The target is 2-amino-4-hydroxy-6-hydroxymethyldihydropteridine diphosphokinase from Methylophilus.

Target sequence: MALALVALGSNLQQPKQQVSKAIQVLAETPGLHLLKASSLYATAPVGYDSQPDFINAVIQVSTEIPAQQLMQLLLSVEQTFGRERPFPNAPRILDLDLLDYAGLQMATALLTLPHPRMHERGFVILPLAEIVPDFVLPQGQTVVEWATEFPHDDVRKLDAQKLDH

Starting binder, a nanobody numbered sequentially: QVQLQESGGGLVQAGGSLRLSCAASGSPIEDSENTWYRQAPGKQREWVATMTIQGDILYASSVEGRFTLSRDNAKNTVYLQMNSLKPEDTAVYYCNLLAGPNFYWGQGTQVTVSS

Predicted complex (target, then binder):
């Protein structure tokens, strides 16, 4: 059994509901065992953008599915959530990223582990610090240590009651 | 409304073969992730095989090399070809479909492998 960290995001079509439902889908996916799920976090769009807030979360799972096959499974779940867009650059309803898989280092066309930019993203770092504070980021700091250096002004934690409803 | 109907189960001797079918209505199978599970008496439900929406096929290690998953989009049906069956493959086999954010289940079909 391997431990993996998965990031979820949405900013389309009721993004709180999309992210919450995706966590439920992944928790009910055989071969995956949900260990921890973060709260939802909101990030305001930049400037005058009329786009809704980005909603993000991170989960920890245990799995027997190898890293490459897990990424294929995550892409499949993304596509079921709203592959209504024939346009290749159309916005996706749900984004799923594999952040870490049992500490493996790899780089393929499909997958780079650990995720190369997770330490640059407050909407990843804050949920990670919530559920796995001792996780060591690629640059060598724990996520909780790194989170103290982040400006928190654009990312806010949402109420757990809203997550359930 | 999505509905799934499994068929093809039955009694077979060890070393034999069966082909399970899962006919879907209410959603095209090519727009879905299709999974087979099985449950033996007194055991938890076990993942068997998944066809992703992209057409990639993932097998549990216990069945890899013996079972083959395929689909026929024109009939909106997924098939599980089970070869070299063992008594430990005895279970109720369930078809599952993830369409959008929702799982749909069939009622299951019994597979019994006698020694």
């Amino acid at each position: 059994m391997a431990l993996a960290l998965v990031a979820l995001g949405s900013n389309l079509q009721q993004p709180k509901q999309q992210v919450s439902k995706a966590i439920q889908v992944l928790a009910e996916t055989p071969g995956l065992h949900l260990l921890k799920a973060s709260s939802l976090y909101a990030t305001a769009p930049v400037g005058y953008d009329s786009q809704p807030d980005f909603i993000n979360a991170v989960i920890q799972v245990s799995t027997e599915i190898p890293a490459q096959q897990l990424m294929q499974l995550l892409l499949s779940v993304e596509q079921t959530f709203g592959r209504e867009r024939p346009f290749p650059n159309a916005p996706r309803i749900l984004d799923l990223d594999l952040l870490d898989y049992a500490g493996l280092q790899m780089a393929t066309a499909l997958l780079t582990l650990p995720h190369p930019r997770m330490h640059e993203r407050g909407f990843v770092i804050l949920p990670l610090a919530e559920i796995v504070p001792d996780f060591v980021l690629p640059q060598g700091q724990t996520v909780v240590e790194w989170a103290t250096e982040f400006p928190h002004d654009d990312v806010r934690k949402l109420d757990a009651q809203k997550l359930d409803h | 409304q999505v509905q799934l109907q499994e068929s093809g189960g039955g009694l077979v001797q060890a070393g034999g073969s069966l082909r399970l079918s899962c006919a879907a209505s209410g959603s095209p199978i090519e727009d879905s992730e299709n999974t087979w599970y099985r449950q033996a008496p007194g055991k938890q439900r076990e993942w068997v095989a998944t066809m992703t929406i992209q057409g990639d096929i993932l097998y549990a290690s216990s069945v890899e090399g013996r079972f083959t998953l395929s689909r026929d989009n024109a009939k909106n049906t997924v098939y599980l070809q089970m070869n070299s069956l063992k008594p430990e493959d005895t279970a109720v086999y369930y078809c599952n479909l993830l369409a959008g954010p929702n799982f749909y289940w069939g009622q299951g079909t019994q597979v019994t492998v006698s020694s």

Every structure and outcome here is a computed prediction, and none rests on a binding measurement.

## Mutant 1

Q: In the binder's CDR3, L98 rests against the target's V25 and T80, and F103 against V25 and E28. Do L98G and F103M disrupt the predicted association?

A: Yes, severely, and no reliable complex emerges. Losing both the leucine side chain and the aromatic ring probably uncovers V25, though neither mutation is tested alone. The starting design remains the reference, the best so far.

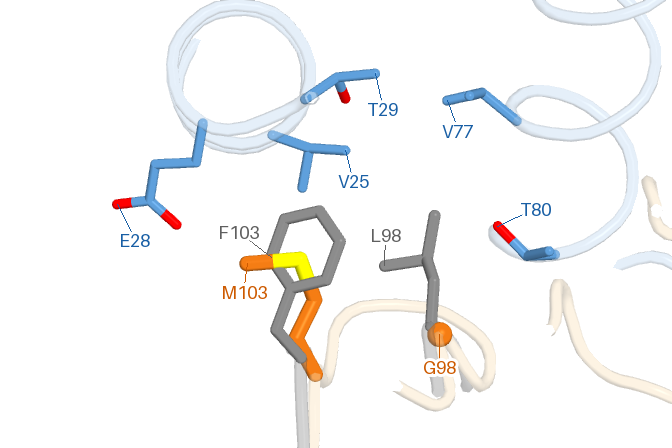
L98G and F103M, laid onto the reference pose near V25, E28 and T80, with old side chains gray, new ones orange and target residues blue. The close-ups each come from a single predicted structure, whose polar contacts are dashed; some don't hold up in repeat predictions, and the text doesn't count them.

## Mutant 2

Q: D56, in the binder's CDR2, lies against the target's Q72. Is D56H deleterious to predicted binding?

A: Yes, and it is discarded. Histidine still meets Q72, so the contacts alone do not explain the decline.

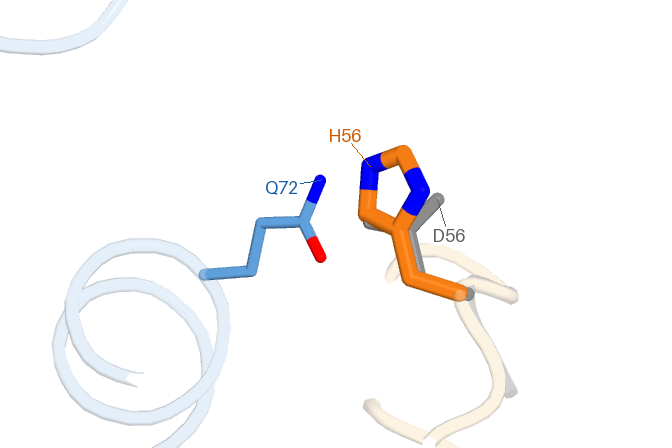
D56H beside the target's Q72.

## Mutant 3

Q: N102, in CDR3, only grazes the target's K21. Estimate whether N102Y improves, impairs or maintains binding.

A: It likely impairs binding greatly and is dropped. The model cannot place the binder with confidence, which suggests that even this lightly engaged position accommodates a large aromatic ring poorly.

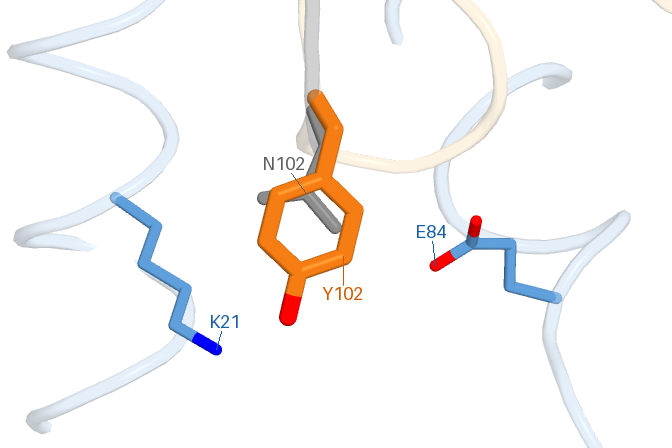
N102Y near the target's K21 and E84.

## Mutant 4

Q: P101, in CDR3, sits against the target's K21 and F81. Does the P101Q mutant retain less predicted affinity than the reference?

A: Yes, far less, and the reference stands. No dependable binding arrangement is found. A long, polar glutamine may be ill suited to the nonpolar ring of F81.

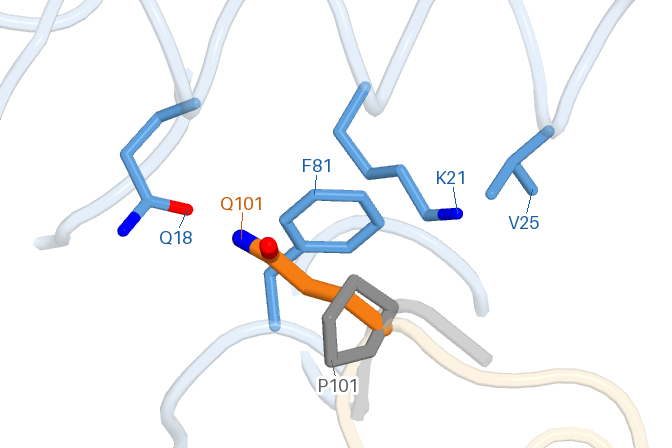
P101Q, laid onto the reference pose near the target's K21 and F81.

## Mutant 5

Q: The binder's D56 meets the target's Q72, the G100 backbone hydrogen-bonds to T80, and P101 contacts K21 and F81. Do D56S, G100Y and P101K loosen the binder's hold?

A: Yes, the modelled hold is greatly reduced and the placement uncertain, so none is kept. Lysine at 101 may share glutamine's difficulty, but the three effects cannot be separated.

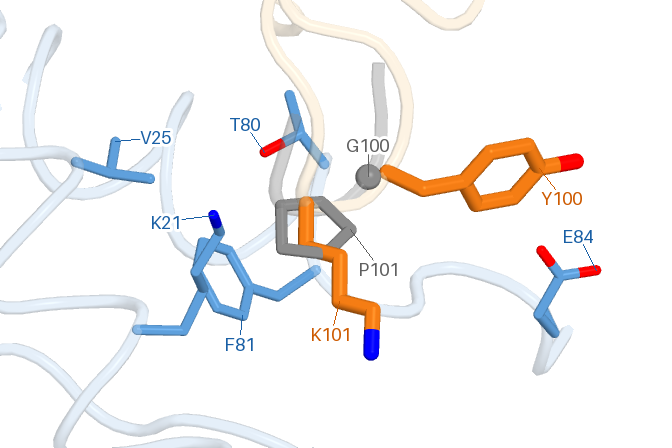
G100Y and P101K, laid onto the reference pose near the target's K21, T80 and F81.

## Mutant 6

Q: The binder's D56 touches the target's Q72, G100 bonds through its backbone to T80, and F103 covers V25 and E28. Do D56N, G100L and F103W disrupt association?

A: Yes, the prediction is much poorer, with no trustworthy complex, and the reference is unchanged. Two enlarged side chains might crowd CDR3, although D56N could also contribute.

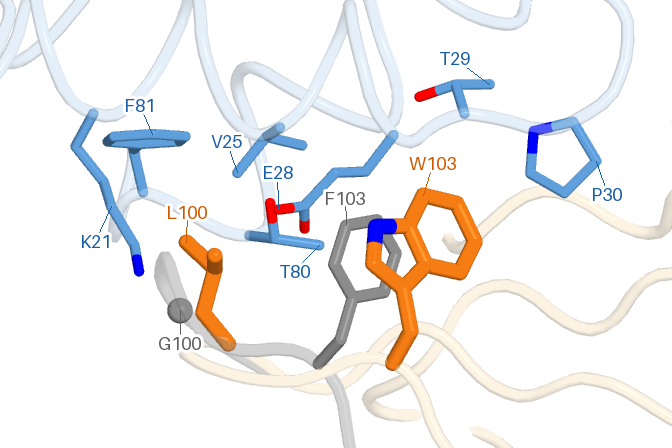
G100L and F103W near the target's V25, E28 and T80.

## Mutant 7

Q: E33, in CDR1, hydrogen-bonds to the target's S76, while L58, in CDR2, leans on Q69. Are E33I and L58I deleterious to binding?

A: No, together they are predicted to be advantageous, and this mutant becomes the reference. I33 nestles against L73, S76, V77 and T80 on a target helix, and I58 reaches I65 as well as Q69. The binder's F103 gains the target's T29, while Y37 leaves P30 and I53 and Q54 pack less closely with S76. Broader hydrophobic contact plausibly outweighs the lost hydrogen bond, though the credit belongs to the pair.

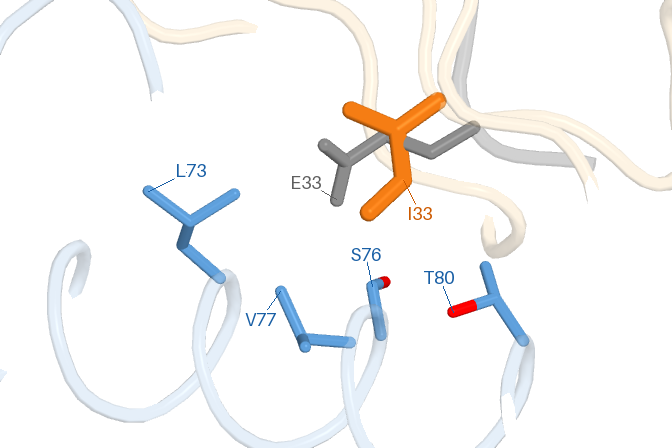
E33I among the target's L73, S76, V77 and T80.

## Mutant 8

Q: The binder's D56 still lies against the target's Q72. Estimate whether D56I improves, impairs or maintains binding.

A: It likely improves binding, and I56 joins the reference. The partner is still Q72. A branched aliphatic group may fit along the glutamine's methylenes better than aspartate or a histidine ring, and it costs less to remove from water.

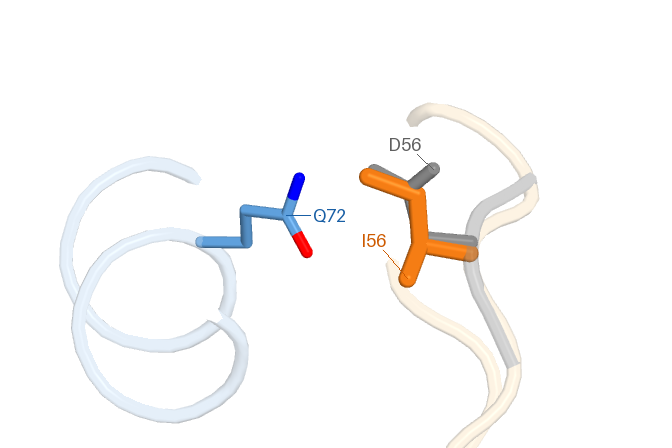
D56I beside the target's Q72.

## Mutant 9

Q: D31, in CDR1, brushes the target's T80, to which the G100 backbone hydrogen-bonds. Does the mutant with D31N and G100K retain less affinity?

A: No, its predicted affinity is about the same, and the reference stays. N31 has no consistent partner, and K100 only skims T80. However, the binder's L98 and P101 gain contact with T80, and N102 hydrogen-bonds to K21, perhaps offsetting the lost bond. Position 100 apparently need not be glycine.

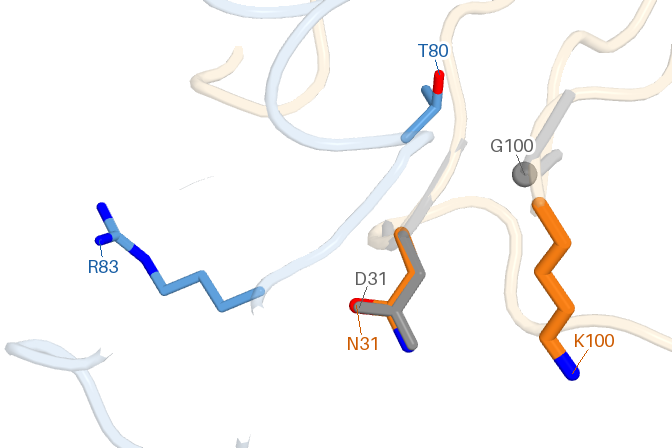
D31N and G100K near the target's T80 and R83.

## Mutant 10

Q: In the reference, Q54 of CDR2 hydrogen-bonds to the target's S76 and Q79, G100 bonds to T80, and N102 lightly touches K21. Do Q54S, G100H and N102Y reduce the binder's hold?

A: Yes, the predicted hold falls sharply, the binder cannot be reliably positioned, and all three are dropped. N102Y was very damaging alone and may suffice to explain this, so little is learned about the other two.

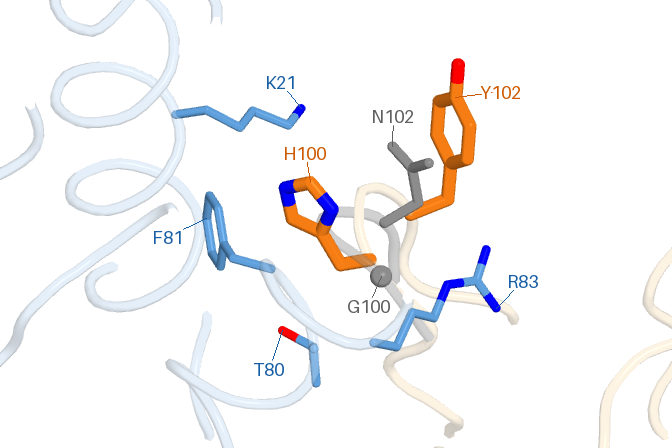
G100H and N102Y near the target's K21, T80 and F81.

## Mutant 11

Q: The binder's I33 contacts the target's L73, S76, V77 and T80, I56 meets Q72, and F103 spans V25, E28 and T29. Do I33T, I56N and F103S disrupt association?

A: Yes, the modelled association suffers badly, leaving no convincing complex, and the reference stands. Three hydrophobic side chains become polar at once, which probably strips away too much nonpolar contact.

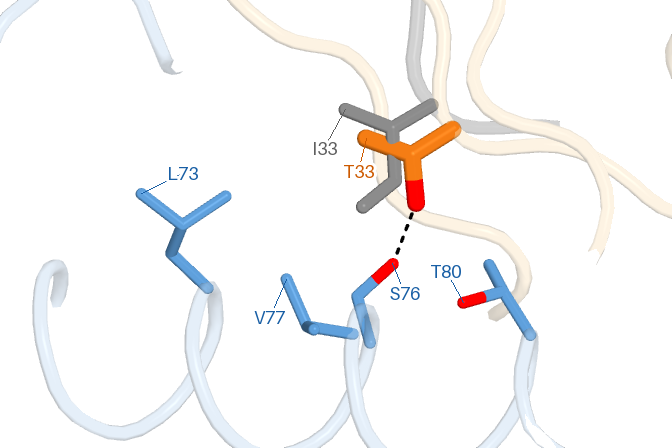
I33T near the target's L73, S76, V77 and T80.

## Mutant 12

Q: I58, in CDR2, lies against the target's I65 and Q69. Is I58Y deleterious to binding?

A: Yes, it is predicted to be strongly deleterious, so I58 stays. Tyrosine keeps both partners and adds L73, and the binder's Y37 regains the target's P30. Yet framework residue W47 loses the target's E64, as do the backbone and side-chain hydrogen bonds from the binder's S61. The larger ring may pry this edge of the interface open.

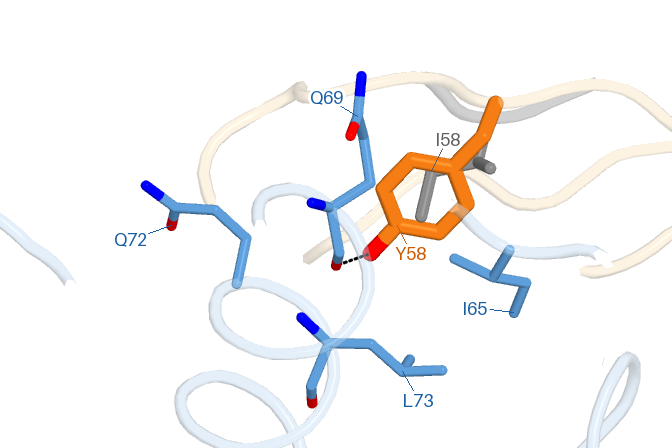
I58Y among the target's I65, Q69, Q72 and L73.

## Mutant 13

Q: In CDR3, the G100 backbone bonds to the target's T80, P101 touches K21 and F81, and F103 covers V25, E28 and T29. Estimate whether G100E, P101A and F103H improve, impair or maintain binding.

A: They likely improve it, and all three enter the reference. E100 makes only slight contact with T80, but A101 forms a main-chain hydrogen bond with that residue and still touches F81. Unlike proline, alanine has a backbone NH to donate. H103 keeps the old ring's partners and adds hydrogen bonds to T29 and the V25 backbone. The binder's N102 also bonds to K21, while Y37 and N96 meet the target's P30. The new bonds plausibly help, but no single mutation can claim the gain.

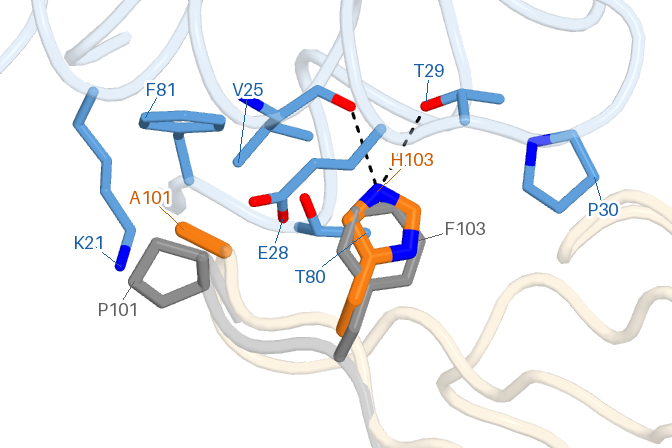
P101A and F103H near the target's V25, E28, T29, T80 and F81.

## Mutant 14

Q: The binder's I33 covers the target's L73, S76, V77 and T80, while A99, in CDR3, just reaches T80. Does the mutant with I33A and A99D retain less affinity?

A: Yes, it is predicted to retain less and is set aside. A33 manages only a faint contact with S76. D99 forms a salt bridge with the target's R83, and the binder's L98 gains V77 and T80, but these additions seemingly cannot replace the isoleucine's hydrophobic surface.

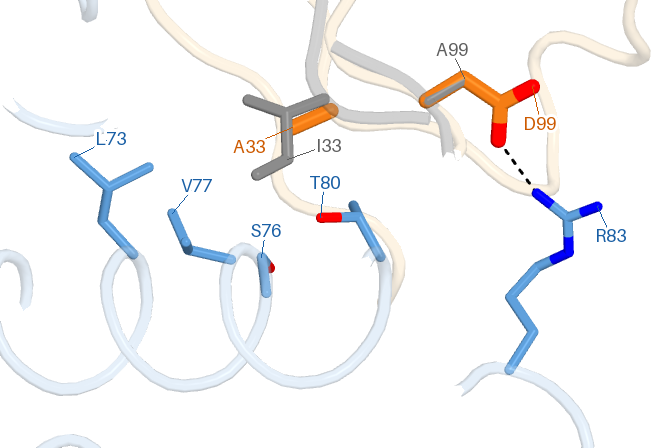
I33A and A99D near the target's L73, S76, V77, T80 and R83.

## Mutant 15

Q: E30, in CDR1, has no regular target partner, Q54 hydrogen-bonds to the target's Q79, and I56 touches Q72. Do E30R, Q54E and I56D weaken the binder's hold?

A: No, the predicted hold is essentially unaffected, and the reference is kept. R30 also lacks a partner, E54 bonds to both S76 and Q79, and D56 still meets Q72. Since isoleucine earlier outperformed aspartate at 56, the other mutations may be compensating for the reversal.

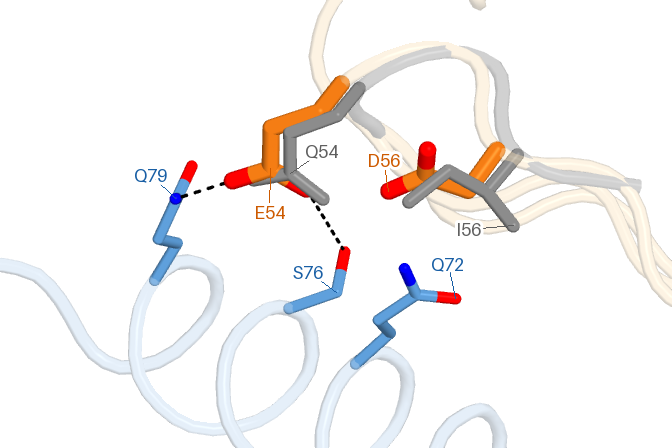
Q54E and I56D near the target's Q72, S76 and Q79.

## Mutant 16

Q: The binder's I33 sits against the target's L73, S76, V77 and T80. Does I33L disrupt association?

A: No, the computed association is about the same, and I33 is retained. Leucine keeps only L73, but the binder's L98 picks up V77, T52 reaches Q72, and R45 meets the target's P30. The interface seems able to adjust around another aliphatic residue of the same size.

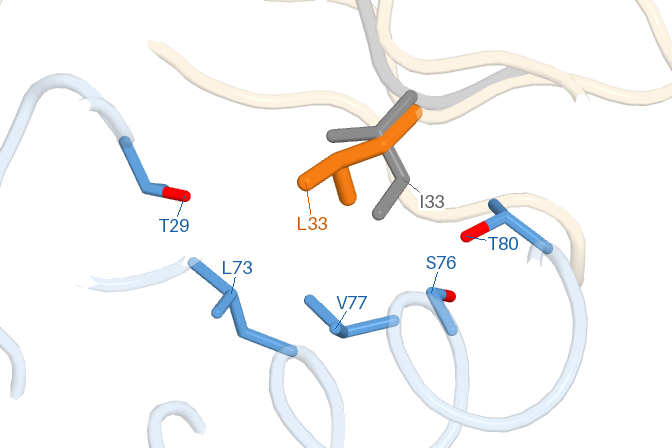
I33L near the target's L73, S76, V77 and T80.

## Mutant 17

Q: The binder's I58 contacts the target's I65 and Q69, and E100 grazes T80. Are I58L and E100P deleterious to binding?

A: Yes, the pair is predicted to be deleterious and is not adopted. L58 loses I65, and P100 only brushes T80 and R83. The binder's L98 gains T80, but S61 loses its hydrogen bonds to the target's E64, as happened with I58Y. That parallel points to the shape of residue 58, although proline may also constrain CDR3.

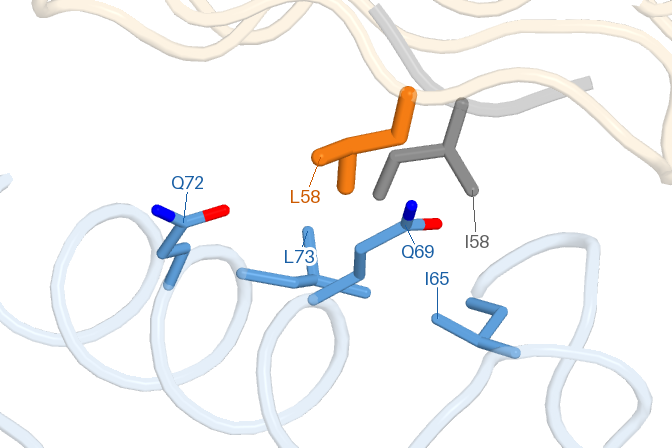
I58L among the target's I65, Q69, Q72 and L73.

## What the target wants

The best design overall is mutant 13, carrying E33I, D56I, L58I, G100E, P101A and F103H. Its predicted binding is far better than that of the start, and its interface is modelled with confidence.

Final sequence: QVQLQESGGGLVQAGGSLRLSCAASGSPIEDSINTWYRQAPGKQREWVATMTIQGIIIYASSVEGRFTLSRDNAKNTVYLQMNSLKPEDTAVYYCNLLAEANHYWGQGTQVTVSS

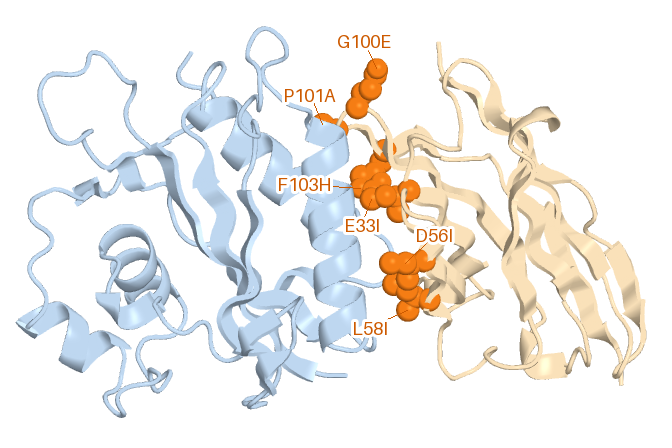
The final complex, with the target pale blue, the binder pale orange and side chains that differ from the start as orange spheres.

Along the target helix spanning Q69 to F81, the predictions favor branched aliphatic side chains: isoleucine or leucine at binder position 33 near L73, and isoleucine at 56 against Q72 and at 58 against I65 and Q69. The binder's I53 and Q54 add hydrogen bonds to S76 and Q79. In the framework, W47 and Y37 cover the target's P30, and S61 bonds to E64.

In CDR3, the favored combination is leucine at 98 against the target's V25, a small alanine at 101 that touches F81 and bonds to the T80 backbone, asparagine at 102 toward K21, and histidine at 103 to both cover and hydrogen-bond with V25 and T29. Position 100 can accept a long charged side chain.

The predictions disfavor tyrosine at 58 or 102, glutamine at 101 and histidine at 56. Combined mutations also warn, less conclusively, against shrinking 33, 98 or 103. An added contact or salt bridge is a poor trade if it comes at the cost of the hydrophobic patch under residue 33 or the bonds to the target's E64.